# Shaping a minibinder for a bacterial DUF3617 protein

The target is a bacterial protein of the DUF3617 family, and its partner is a 93-residue helical minibinder. All structures and outcomes here are computed predictions, with no assay behind them.

Target sequence: MKLGLIVTILISMSSIAYADYTVKNVYRFDNIDMIKSTDSSSIISLTVNGFSEDSNGNKATSKCLVDVVKGTISGHCEAIDQDGDIEYSTVNRNMSEGNVGILQRTGGTGKYANKTSVCEYTVELTDFKVGVGYLTASCKE

Starting binder: PARRISLKEQVRKVLKRMSSDVVEELRDILEEFVDRFDDGGDAGSLFDDFKRKLTRFADDNNLSRADSNVLFDLILFVASDSDFIDEDFFDDD

This is the structural model for those sequences.
Amino acid sequence: MKLGLIVTILISMSSIAYADYTVKNVYRFDNIDMIKSTDSSSIISLTVNGFSEDSNGNKATSKCLVDVVKGTISGHCEAIDQDGDIEYSTVNRNMSEGNVGILQRTGGTGKYANKTSVCEYTVELTDFKVGVGYLTASCKE
Amino acid sequence: PARRISLKEQVRKVLKRMSSDVVEELRDILEEFVDRFDDGGDAGSLFDDFKRKLTRFADDNNLSRADSNVLFDLILFVASDSDFIDEDFFDDD
């Protein structure tokens, strides 16, 4: 009985110890390309390169390869921070529903190894003439 | 999670700040896009042409940066799904 209780407490404490964090990201979208997929739709691809700082003090450069299909944005990202540690993630957003999307950390190296998180990101500003944007994210690990 | 304002509602708010003549100019731009997209050709070049047309439209009509960016999102969406704009899209209910 006591051993089973101790194990339960340790598992719960580990889950509770994981902290929320925020991210600010300035990015540029490049290499927009598209092909038709039906009479009324296309697959749009683009590269998104950015710089981020999170509330834990990590600064990173990132690259995402992103598709837009029927107004749904989806993509995969790699971010490399000041220590050379790599974060892998996915992004998803339904543009018809607004400026909010989901980023999921799926792993990485170094401090990001064996870590997952879910972030809700908001596109706060886009300047389409320059091709840059700014987003913020609220993340839970 | 809080619900965000849909793209259609965002566009409708932008259109309410425009005169009917300016709305018709925008409609003509978007209808030309859909017609040329349906005709085929180089889709990337078409998108660049319409980004440029929308930029000129926004500048000529003194649209705010925020309103211009809503219209850019519309062009990006329409490029991925041209059925998003139908005959009733510009009609106010």
């Amino acid at each position: 009985m006591k051993l089973g209780l101790i194990v339960t407490i340790l598992i719960s404490m580990s889950s509770i110890a994981y902290a929320d964090y925020t991210v600010k990201n300035v990015y540029r979208f490049d290499n927009i390309d598209m092909i038709k997929s039906t009479d009324s739709s296309s697959i749009i691809s683009l590269t998104v390169n950015g710089f981020s700082e999170d509330s834990n003090g990590n600064k990173a450069t990132s690259k995402c390869l992103v598709d837009v299909v029927k107004g749904t944005i989806s993509g995969h990202c790699e971010a490399i921070d000041q220590d050379g540690d790599i974060e892998y993630s996915t992004v998803n957003r339904n543009m018809s529903e607004g400026n909010v999307g989901i980023l999921q950390r799926t792993g990485g190296t170094g401090k990001y190894a064996n870590k997952t998180s879910v972030c809700e990101y908001t596109v706060e500003l886009t300047d389409f003439k320059v091709g840059v944007g700014y987003l913020t994210a609220s993340c839970k690990e | 999670p809080a619900r965000r304002i849909s793209l259609k509602e965002q566009v409708r708010k932008v259109l309410k700040r425009m005169s009917s003549d300016v709305v018709e100019e925008l409609r003509d731009i978007l209808e030309e896009f859909v017609d040329r997209f349906d005709d085929g050709g180089d889709a990337g070049s078409l998108f660049d042409d319409f980004k440029r047309k929308l930029t000129r439209f926004a500048d000529d009509n003194n649209l705010s940066r925020a309103d211009s960016n809503v219209l850019f999102d519309l062009i990006l969406f329409v490029a991925s799904d041209s059925d998003f704009i139908d005959e009733d899209f510009f009609d106010d209910d």

The binder's fourth helix runs across the target's strands, from Leu125 and Phe128 past Ile44 to Ser42, and the following loop reaches target Ser40. Helices two and three cover target Ile32, Met34 and Lys36, with the third extending to Lys129. The binder's N-terminal end rests by target Ser96.

Each mutant is built on the running best and compared with it. Only improvements carry forward.

## 1. S82L

Binder Ser82, in the loop after helix four, hydrogen bonds to the backbone of target Ser40. The S82L variant is a stronger predicted binder and becomes the running best. Leucine keeps the backbone-to-backbone bond and rests against Ser40, probably burying more surface.

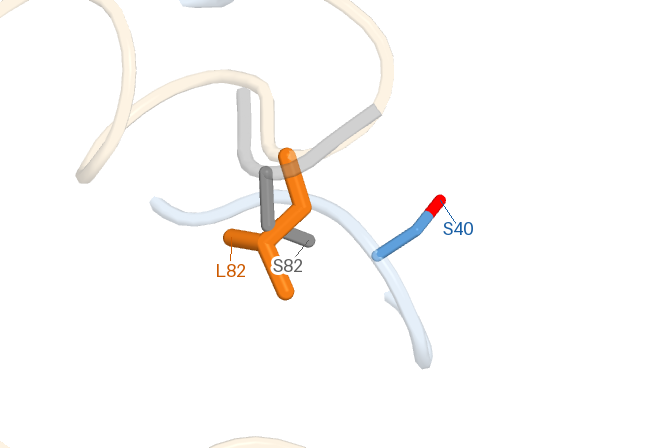
S82L beside target Ser40, with the old side chain gray, the new one orange and the target blue. The close-ups each come from a single predicted structure, whose polar contacts are dashed; only those that persist from model to model count as bonds in the text.

## 2. R3K and F37L

Binder Arg3 forms a salt bridge with target Glu124, while Phe37 in helix two lies against target Lys36 and Asp39 through Ser42. Upon R3K and F37L, the complex is predicted to form less readily. The bridge disappears, and leucine trades the ring's contacts for target Met34. Either loss could be responsible.

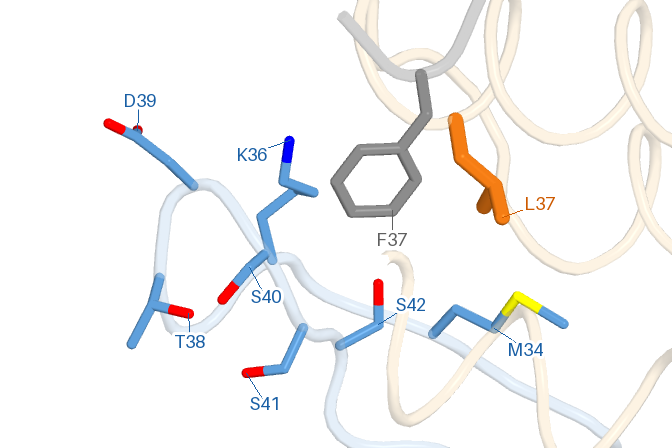
F37L with target Met34, Lys36 and Thr38 through Ser42.

## 3. R65L and F72G

In binder helix four, Arg65 touches target Leu125 and pairs with Asp127, while Phe72 meets target Phe29, Thr126 and Phe128. Introduced together, R65L and F72G are a predicted improvement, and both are kept. Leucine lies against Leu125 and Asp127, while glycine only grazes Phe128. With a salt bridge and aromatic packing gone, the contacts do not explain the gain.

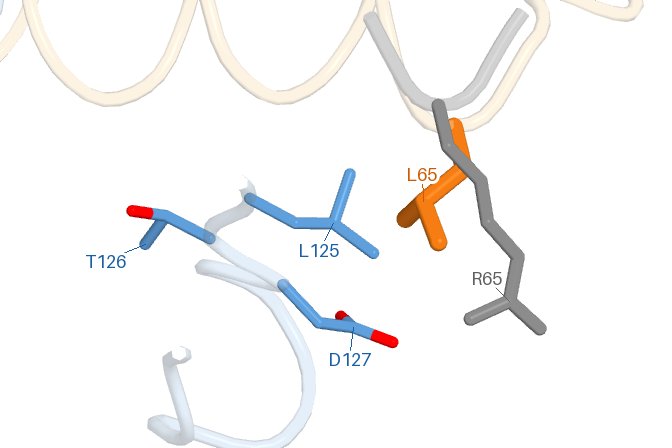
R65L with target Leu125, Thr126 and Asp127.

## 4. I5N and L7Y

Binder Ile5 skims target Glu97 and Gly98, and binder Leu7 shares a backbone hydrogen bond with target Ser96. Put simply, I5N and L7Y are expected to make the binder stick far less tightly. Tyrosine keeps that bond and leans on Ser96, but packing at target Lys36, Ser40 and Lys70 thins, perhaps because the binder settles differently.

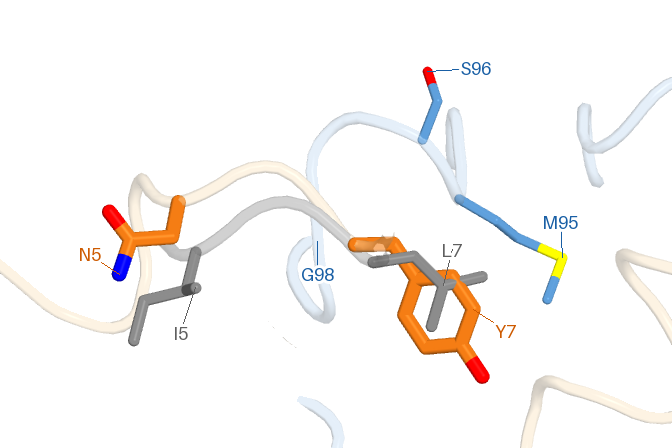
L7Y and I5N near target Met95, Ser96 and Gly98.

## 5. A43S

Ala43, in binder helix three, touches target Met34 and Lys36. The A43S variant is about level with the running best in predicted binding. Serine retains only Met34, suggesting that this Lys36 contact is dispensable.

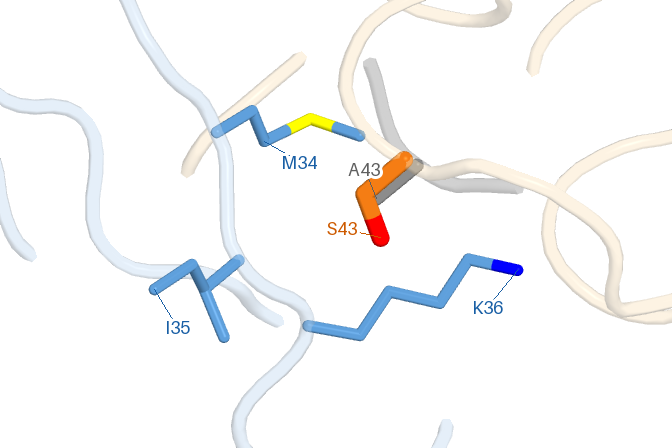
A43S beside target Met34, Ile35 and Lys36.

## 6. A43N

The same binder alanine, facing target Met34 and Lys36, now becomes asparagine. Upon A43N, the modelled complex forms about as readily. Asparagine keeps both contacts and hydrogen bonds to the Met34 backbone, which may only repay the cost of shedding water.

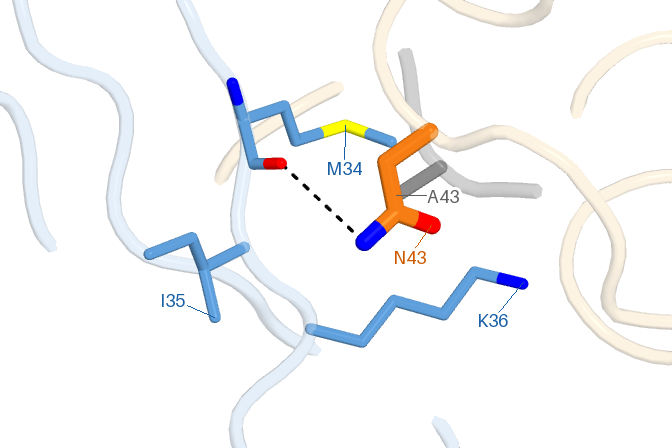
A43N beside target Met34, Ile35 and Lys36.

## 7. D59E and D73S

Binder Asp59 and Asp73 form salt bridges with target Lys129 and Arg93, respectively, and Asp73 also touches target Met95. Introduced into this binder, D59E and D73S are a large predicted setback. Glutamate preserves its bridge, whereas serine loses Arg93 and scarcely reaches Met95. That makes D73S the likelier cause, though it is not tested alone.

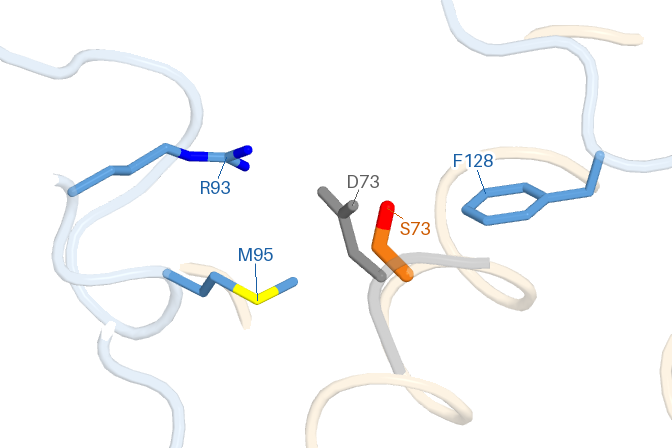
D73S with target Arg93, Met95 and Phe128.

## 8. S6Y and F47V

Binder Ser6 brushes target Ser96 through Gly98, and Phe47 in helix three covers target Ile32 and Met34. Put simply, S6Y and F47V loosen the predicted grip. Tyrosine settles on target Glu97 and Gly98, and valine keeps both partners, but binder Leu76 loses target Ile44. The smaller valine may fill this hydrophobic patch less well, though tyrosine could also contribute.

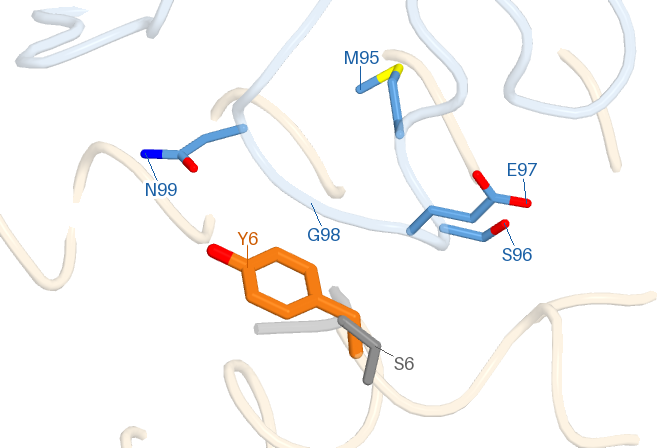
S6Y alongside target Met95 through Asn99.

## 9. A79R

Ala79, late in binder helix four, hydrogen bonds through its backbone to target Ser42. The A79R variant is predicted to bind far more weakly than the running best. Arginine keeps the bond and reaches target Ile32 and Ile44, while binder Phe37 loses target Asp39 through Ser41. A bulky, charged group probably suits this greasy spot poorly.

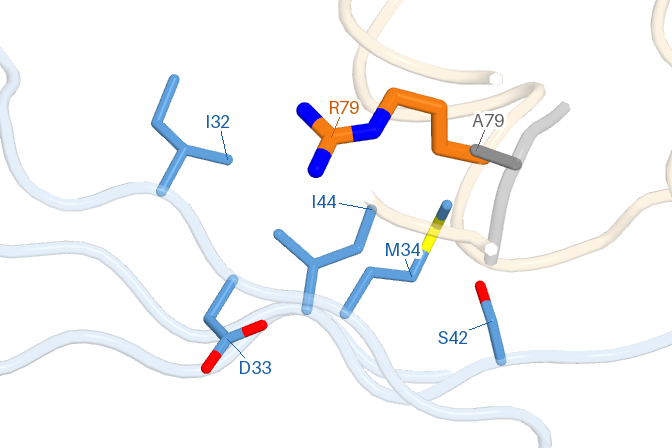
A79R with target Ile32, Met34, Ser42 and Ile44.

## 10. I5T and F37Y

Binder Ile5 lightly touches target Glu97 and Gly98, while binder Phe37 covers target Lys36 and Asp39 through Ser42. Upon I5T and F37Y, the complex is expected to form about as readily. Threonine stays peripheral, and tyrosine exchanges some packing for hydrogen bonds to the backbone of target Thr38 and Ser41, apparently an even trade.

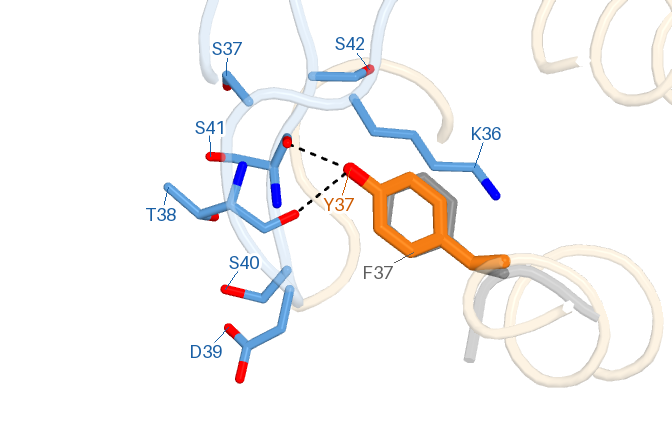
F37Y against target Lys36 through Ser42.

## 11. N69V and F77I

In binder helix four, Asn69 hydrogen bonds to the backbone of target Thr126, and Phe77 touches target Lys70, Gly71, Met95 and Ser96. Introduced together, N69V and F77I improve predicted binding and join the running best. Valine lies along target Val123 through Thr126, and isoleucine keeps the ring's partners except Lys70. Broader packing on the strand may outweigh the lost bond, but neither mutation can claim the gain alone.

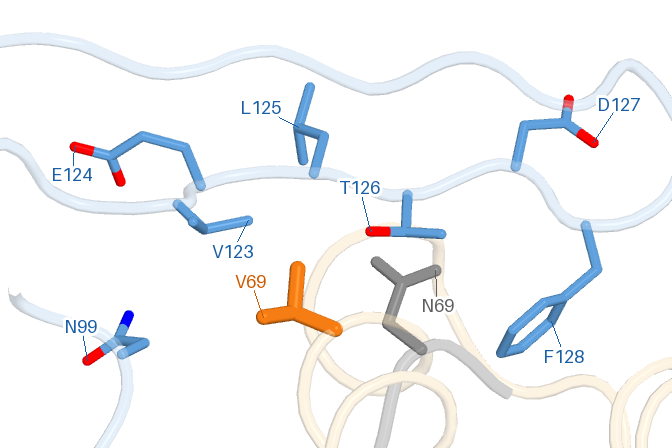
N69V with target Val123 through Phe128.

## 12. D81V

Binder Asp81, just past helix four, forms a salt bridge with target Lys70. Put simply, D81V is predicted to make the binder stick far less tightly. Valine still touches the lysine but cannot pair with its charge, the likely reason for the drop.

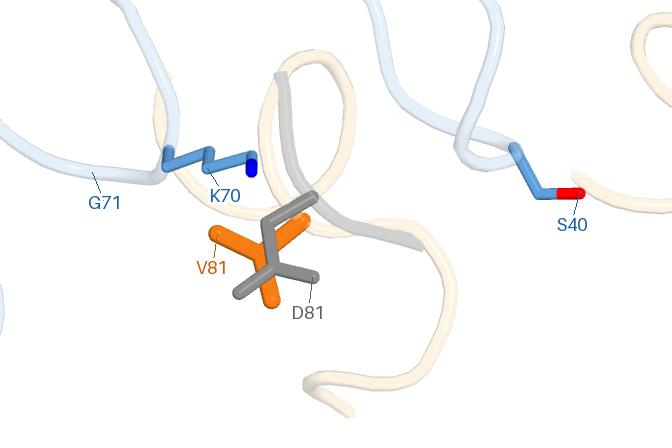
D81V with target Ser40, Lys70 and Gly71.

## 13. L76F and F90L

Leu76 in binder helix four nestles against target Ile44, Val68 and Met95, while Phe90 in the binder's tail has no lasting target contact. The L76F and F90L variant roughly matches the running best in computed binding. The new ring adds target Ile32 and Leu46, and binder Leu90 stays unengaged. Leucine at 76 may already fill the site adequately.

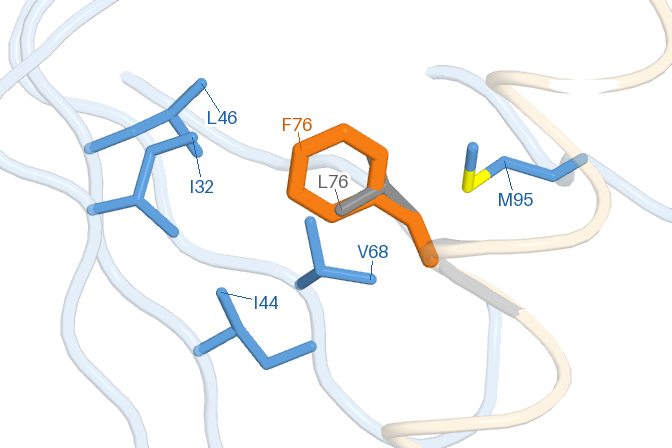
L76F among target Ile32, Ile44, Leu46, Val68 and Met95.

## 14. A66K

Ala66 in binder helix four hardly reaches target Glu124 and Leu125. Upon A66K, the modelled complex forms about as readily. Lysine makes no salt bridge with Glu124 and probably remains mostly in water.

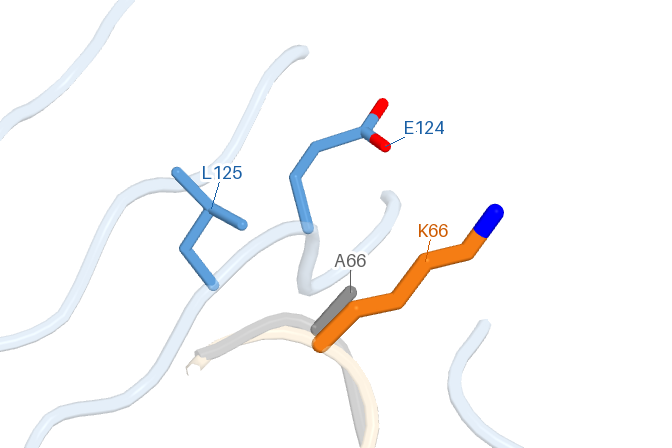
A66K near target Glu124 and Leu125.

## 15. D83G and F90L

In the binder's tail, Asp83 grazes target Ser40, and Phe90 has no regular partner on the target. Introduced together, D83G and F90L are a large setback for predicted binding. Glycine gains a backbone bond with Ser40, but the binder shifts position, and its Leu7 lets go of target Ser96. Since F90L is tolerated alongside L76F, glycine's flexibility is the more plausible cause.

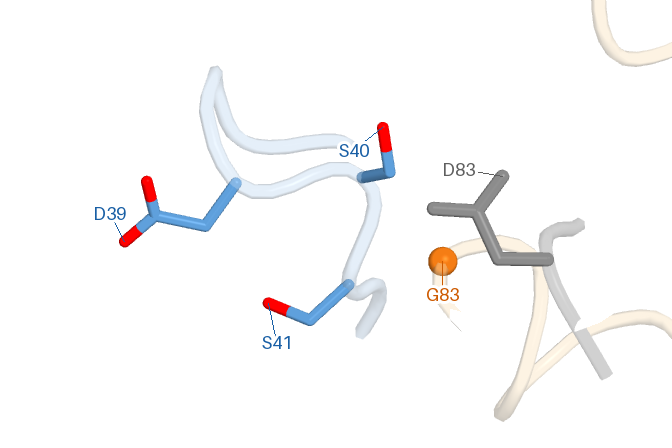
D83G near target Asp39 through Ser41, with the old binder laid onto the new pose.

## 16. Q10M

Gln10 in binder helix one hydrogen bonds to target Asn99. Put simply, Q10M is expected to leave the binder sticking much as before. Methionine rests on target Gly98 and Asn99, perhaps offsetting the lost bond.

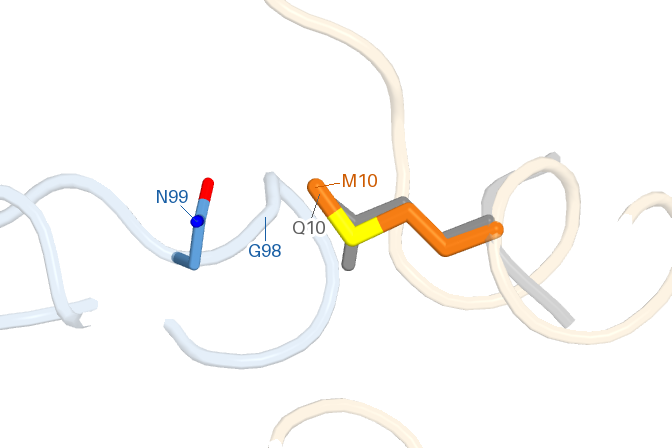
Q10M beside target Gly98 and Asn99.

## 17. I5N and F47N

Binder Ile5 skims target Glu97 and Gly98, while binder Phe47 now covers target Ile32, Met34 and Ile44. The I5N and F47N variant is a weaker predicted binder than the running best. Binder Asn5 loses touch with the target, and Asn47 bonds to the Ile32 backbone but gives up packing on Ile32 and Ile44. Lost hydrophobic cover is a likely cost, although I5N also appears in an earlier setback.

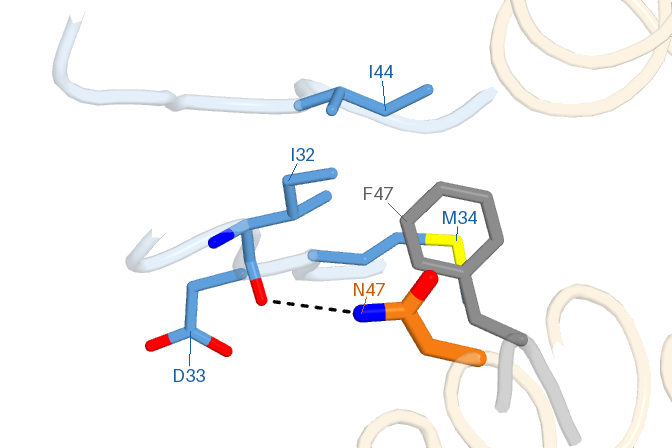
F47N with target Ile32, Asp33, Met34 and Ile44.

## What this target wants

The overall best is mutant 11, which carries R65L, N69V, F72G, F77I and S82L. It has a confidently modelled interface and is predicted to bind far better than the start.

Final binder: PARRISLKEQVRKVLKRMSSDVVEELRDILEEFVDRFDDGGDAGSLFDDFKRKLTRFADDNNLSLADSVVLGDLILIVASDLDFIDEDFFDDD

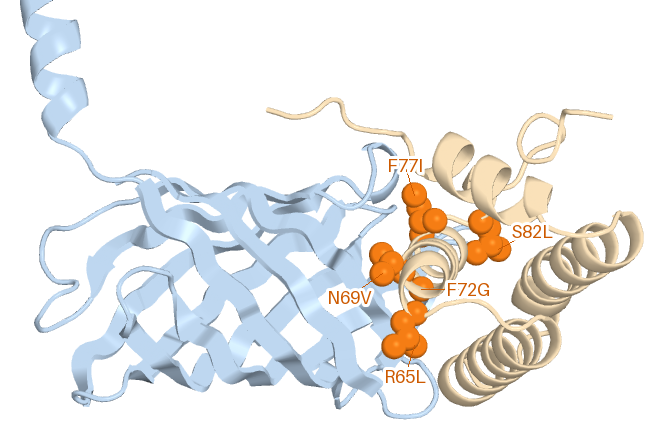
The final complex, with the target pale blue, the binder pale orange and the mutated side chains as orange spheres.

The predictions favor aliphatic side chains along binder helix four: Leu65 and Val69 on the target strand around Leu125, and Leu76 and Ile77 near target Met95. Glycine at 72 comes with one gain, and phenylalanine is tolerated at 76. Leucine at binder position 82, against target Ser40, is the only improvement shown by itself.

They also favor keeping acids opposite the target's positive charges, most clearly binder Asp81 at Lys70 and probably binder Asp73 at Arg93. Aromatic rings seem preferred at binder position 37, along the target's Ser40 loop, and at 47, over its Ile32 and Met34 patch, though that evidence comes from paired mutations.

The changes to avoid in the binder are a bulky charge at 79, loss of those acids, I5N combined with L7Y, and probably glycine at 83. The substitutions tried at 10, 43 and 66 make little predicted difference, and an extra hydrogen bond or contact does not by itself promise a better design.